Designing a nanobody against a PqqD family protein

The target is a PqqD family protein of the HPr-rel-A system, from an unclassified Candidatus Cloacimonadota bacterium. The sequence used may be one domain of it.

Target sequence: MKTDKMKQLAISENGFIFDPETGYSYNVNETGHAIFKLLQKGMDKEAIAEQVIAEFDISKDHFDNDYEHFIQMLEALDLVEED

Starting nanobody sequence: EVQLQASGGGLVQAGGSLRLSCAASGRGVSTRPMAWFRQAPGKEREFVTAISSRALISSYTDSVKGRFTISRDNAKNTVYLEMNSLKPEDTAVYYCATARLTRSGLRLPPEDVDYWGQGTQVTVSS

The site combines a strand running from target G23 to V28 with a helical face that includes D66, H69, F70 and M73. The nanobody, numbered sequentially along its chain, approaches it mainly through CDR2. Binder R54 forms a salt bridge with target D66, binder L56 and S58 make backbone hydrogen bonds with N29 and N27, and binder I57 lies against Y26, V28 and M73. None of these binders has been made or assayed, so every structure and binding effect is a prediction. Each design is built from, and compared with, the best so far, called the incumbent.

The first design combines R54T and I57L in CDR2 and is expected to be a much weaker binder. It has no reliable pose. Threonine cannot replace the salt bridge to target D66, and leucine reshapes a hydrophobic contact, but this comparison cannot separate the two effects.

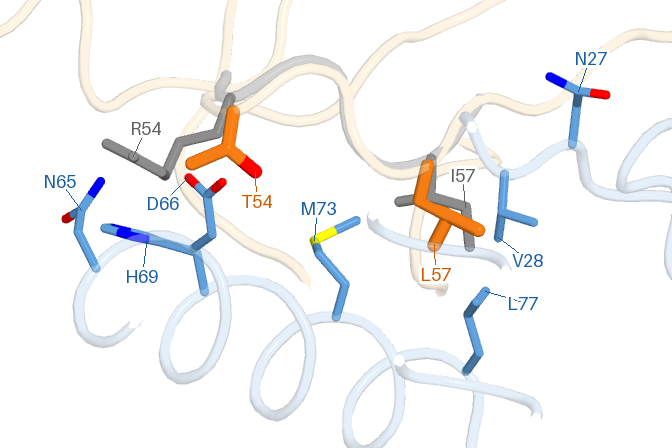
Binder R54T and I57L near target V28, D66, H69 and M73, with old side chains in gray, new ones in orange and target residues in blue. The close-ups each come from a single predicted structure, whose polar contacts are dashed; only those that persist from model to model count as bonds in the text.

Introducing S53Y and S58Y in CDR2 with R107W in CDR3 is predicted to be harmless, though no improvement. Binder Y53 only grazes target H69, as the serine did. Y58 keeps the backbone bond to N27 and rests against N27 and V28, while W107 extends the arginine's contact with Y24 to Y26 and the S25 backbone. Binder L56 and S59 lose contacts, which may offset these gains. The starting design remains the incumbent.

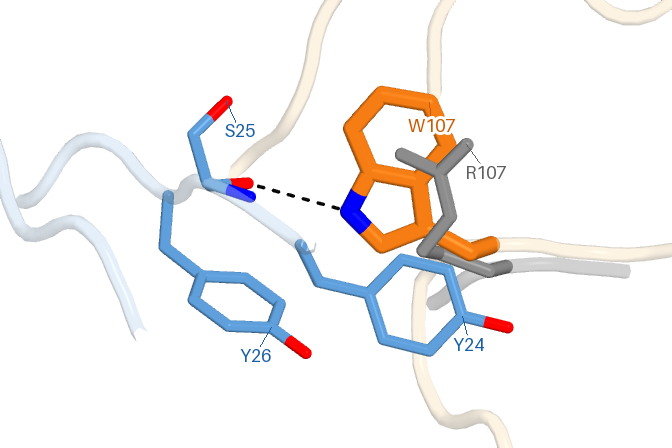
Binder R107W beside target Y24, S25 and Y26.

R32K, in CDR1, is predicted to stabilize the complex. Neither side chain touches the target consistently, but a salt bridge appears between binder R103 and target E75. The benefit is presumably indirect, perhaps through loop positioning. This design becomes the incumbent.

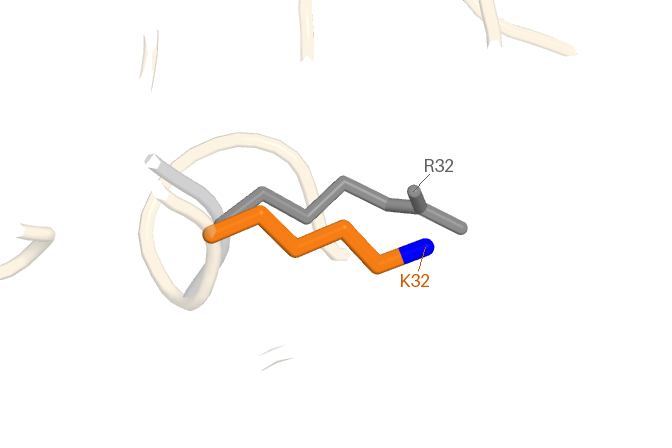
Binder R32K, with no target residue near enough to draw.

The next design carries T31S, S58T and L108R, one in each CDR, and scores far below the incumbent. Its placement on the target is uncertain. Of the three original residues, only binder S58 makes steady contact, pairing with the backbone of target N27. Tyrosine was accommodated there, so any difficulty with threonine would lie in its branching near the backbone, and the other mutations may equally be responsible.

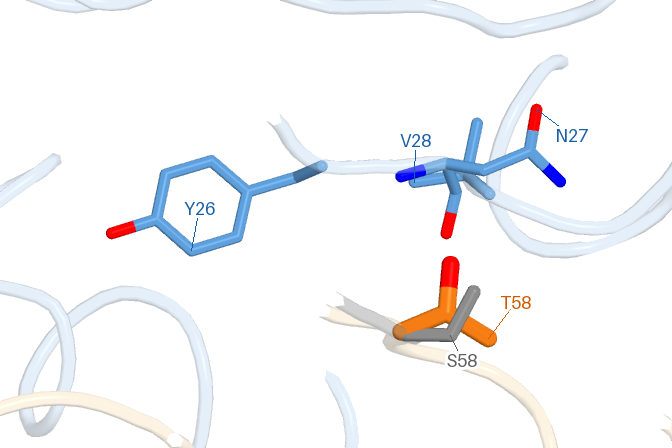
Binder S58T overlaid on the incumbent's pose, beside target Y26, N27 and V28.

Together, S52D in CDR2 and L108R and D112R in CDR3 are expected to help. Binder D52 gives up the serine's hydrogen bond to target H69 but stays against M73, and neither arginine makes steady contact. Elsewhere, binder F47 meets target Y24, the backbone of binder T31 bonds to H69, and binder L56 trades H69 for target T31. The interface seems to resettle, with no single mutation clearly responsible. All three are carried forward.

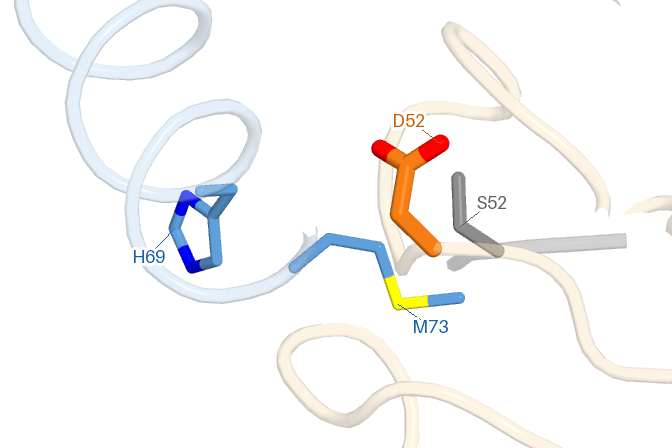
Binder S52D next to target H69 and M73.

The CDR3 pair L106N and R107D is predicted to destabilize the complex. In the incumbent, binder L106 lies against target M73 and A76 and pairs with the A76 backbone. Binder R107 touches Y24, bonds to the L77 backbone and forms a salt bridge with D78. Both replacements lose steady contact. Short polar side chains probably suit this largely nonpolar patch poorly, and aspartate may be repelled by D78.

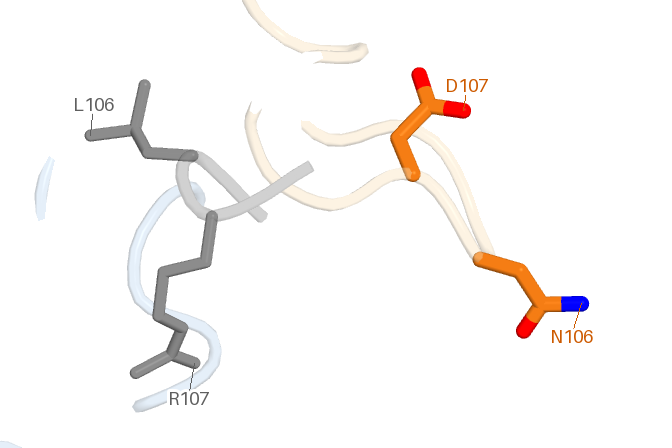
Binder L106N and R107D, with the old binder overlaid on the new pose and no target residue in drawing range.

A55T, a single mutation in CDR2, is expected to hurt badly, and no dependable pose emerges. Binder A55 hydrogen-bonds to target N29 through its backbone. Threonine has the same backbone atoms, so the likely problem is that its branched side chain crowds the site or distorts the loop.

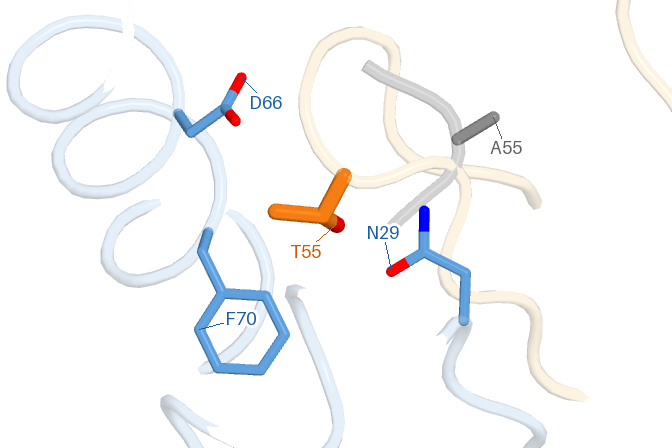
Binder A55T overlaid on the incumbent's pose, near target N29, D66 and F70.

With R107I, the nanobody is expected to be a stronger binder. Isoleucine surrenders the salt bridge with target D78 and settles against M73 and A76, a nonpolar surface that suits it. Binder R108 now takes over the contact with Y24 and the bond to the L77 backbone, and adds a hydrogen bond to Y26. The gain may therefore come from both the new packing and the neighbor's new role. This design is the new incumbent.

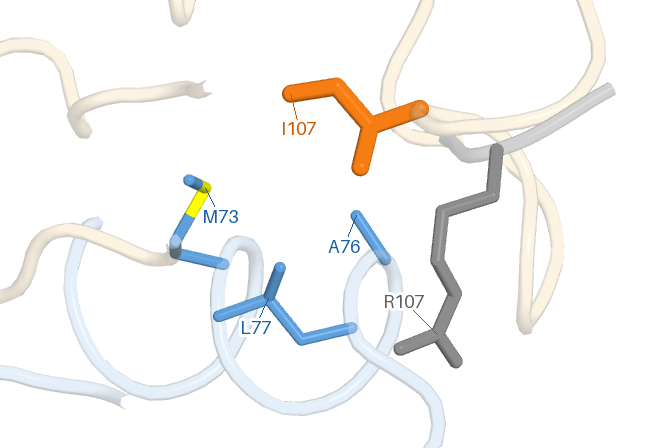
Binder R107I near target M73, A76 and L77, with the old binder overlaid on the new pose.

Combining I57S with R108Y is predicted to be very harmful, leaving the binding mode unresolved. Binder I57 sits in a hydrophobic pocket formed by target Y26, V28, F70, M73 and L77, which serine is too small and polar to fill. Tyrosine may also be unable to reproduce the hydrogen bonds of R108. Either loss could explain the result.

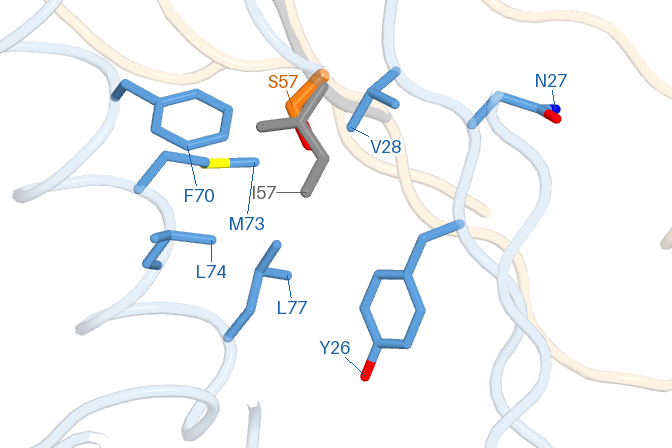
Binder I57S overlaid on the incumbent's pose, among target Y26, V28, F70, M73 and L77.

A design with A99W and L106I, both in CDR3, scores above the incumbent. Position 99 has no steady target contact before or after. Binder L106 had come to only brush target A76, whereas I106 pairs with its backbone. Binder I107 also reaches L77, T102 replaces L101 against Q72, and S59 bonds to the S25 backbone. A better seated CDR3 is a plausible cause, although neither mutation is tried alone. Both are retained.

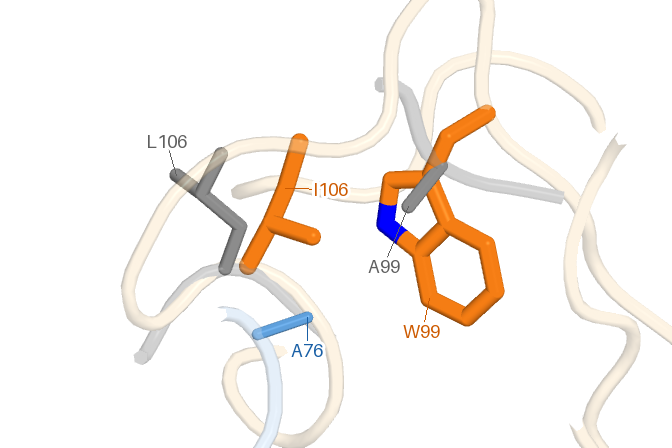
Binder A99W and L106I, shown with target A76.

I57L on its own is predicted to be harmless, scoring about level with the incumbent. Leucine keeps the contacts with target Y26, V28, F70 and M73 and adds L74 and L77, while binder P33 loses M73. The pocket appears to accept either aliphatic shape. This points to R54T as the main liability in the first design, though the background has since changed. I57 stays.

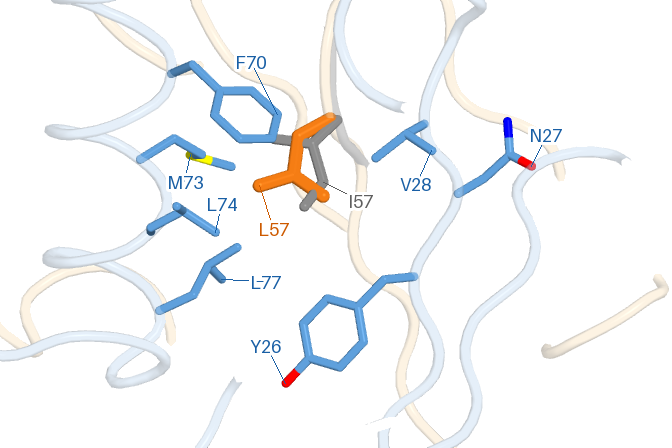
Binder I57L amid target Y26, V28, F70, M73, L74 and L77.

D52F with I107R is expected to give a far weaker binder, one that cannot be placed with confidence. Both original residues touch target M73. Phenylalanine may be too bulky where serine and aspartate fit, and arginine removes the isoleucine that covers M73, A76 and L77. Earlier incumbents bound in the models with R107, which casts suspicion on F52 without isolating it.

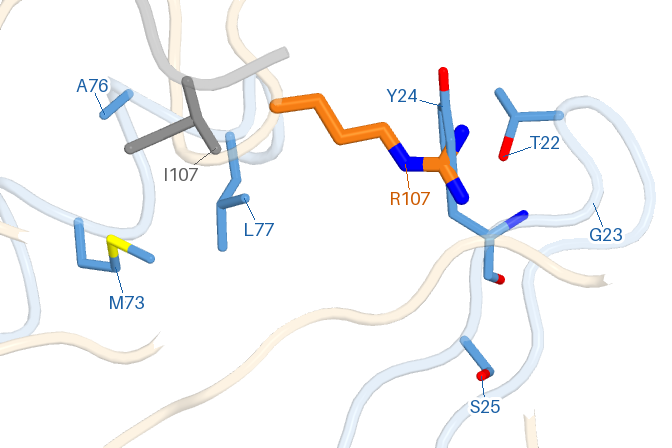
Binder I107R overlaid on the incumbent's pose, near target Y24, M73, A76 and L77.

The CDR2 mutation S58W is expected to neither help nor hurt. Tryptophan preserves the backbone bond to target N27 and spreads over N27, V28 and N29, while binder S59 loses touch with L77. As with tyrosine, there seems to be room for a ring but little reward for it. The incumbent is unchanged.

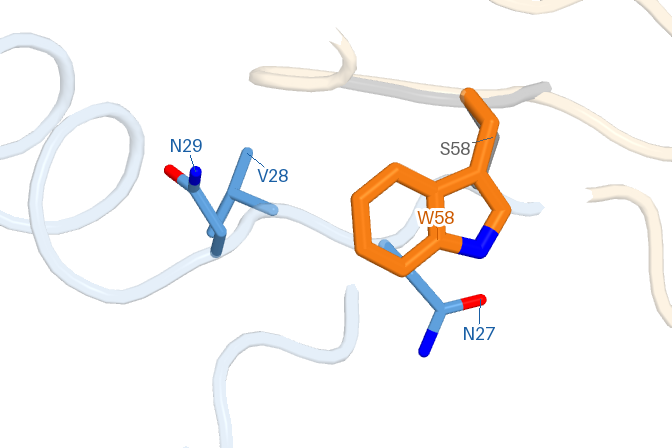
Binder S58W alongside target N27, V28 and N29.

In CDR3, S104Y and R108N together are predicted to destabilize the complex severely. Position 104 only skims target E75, A76 and D78 with either residue. Binder N108, however, loses the arginine's hold on Y24, Y26 and the L77 backbone, and the bond from binder S59 to S25 also disappears. The short reach of asparagine is the likelier cause, though a contribution from Y104 is possible.

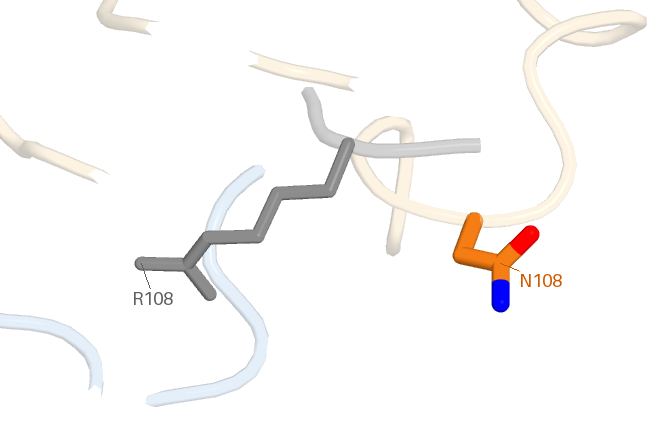
Binder R108N, with the old binder overlaid on the new pose and no target residue close enough to show.

P33L, in CDR1, scores below the incumbent. Leucine touches target M73 just as proline does. However, binder S59 and G105 lose their bonds to the backbones of S25 and E75, despite a new bond from binder S53 to H69. The compact, rigid proline may help keep the neighboring loops aligned.

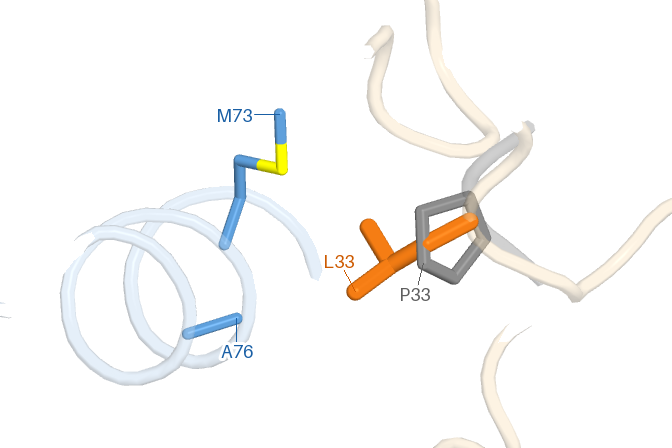
Binder P33L next to target M73 and A76.

The CDR2 pair A55N and I57T is predicted to be very harmful and yields no trustworthy pose. Asparagine enlarges the residue whose backbone bonds to target N29, as threonine did earlier. T57 brings a smaller, hydroxyl-bearing side chain to the pocket lined by Y26, V28, F70 and M73. Both mutations are plausible causes.

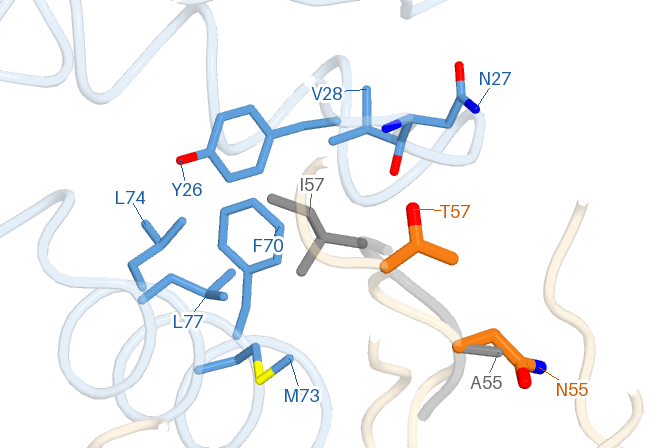
Binder A55N and I57T overlaid on the incumbent's pose, near target Y26, V28, F70 and M73.

The best design overall carries R32K, S52D, A99W, L106I, R107I, L108R and D112R. It is expected to be a much stronger binder than the starting nanobody, and its interface is modelled with confidence.

Final nanobody sequence: EVQLQASGGGLVQAGGSLRLSCAASGRGVSTKPMAWFRQAPGKEREFVTAIDSRALISSYTDSVKGRFTISRDNAKNTVYLEMNSLKPEDTAVYYCATWRLTRSGIIRPPERVDYWGQGTQVTVSS

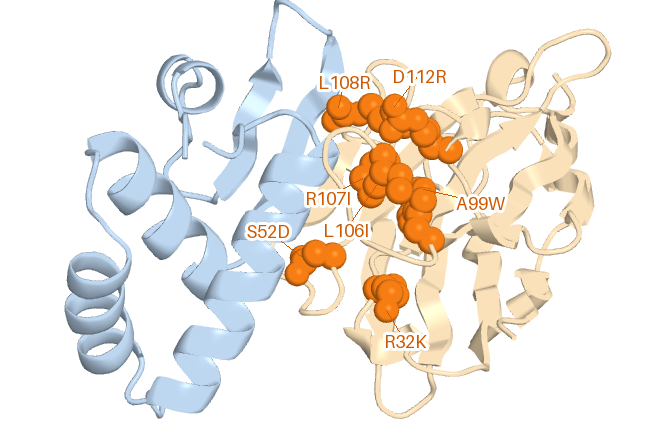
The whole final complex, with the target in pale blue, the binder in pale orange and side chains that differ from the start as orange spheres.

For this target, the predictions favor a binder that pairs with the exposed strand and covers the adjacent hydrophobic surface. Binder L56, S58 and Y60 supply backbone bonds to target N29, N27 and S25. Position 57 does best with isoleucine or leucine in the pocket around Y26, V28, F70 and M73, and R54 offers a positive charge to D66. In CDR3, the favored arrangement has G105 and I106 bonding to the backbone at the end of the target helix, a nonpolar I107 over M73, A76 and L77, and a long R108 reaching Y24, Y26 and L77.

The predictions also favor keeping alanine at binder position 55 and proline at 33, while aromatic bulk at 58 brings no gain. On the less certain evidence of combined mutations, they argue against small polar residues at 57 or 106 to 108, a large ring at 52, and giving up the arginine at 54 or 108.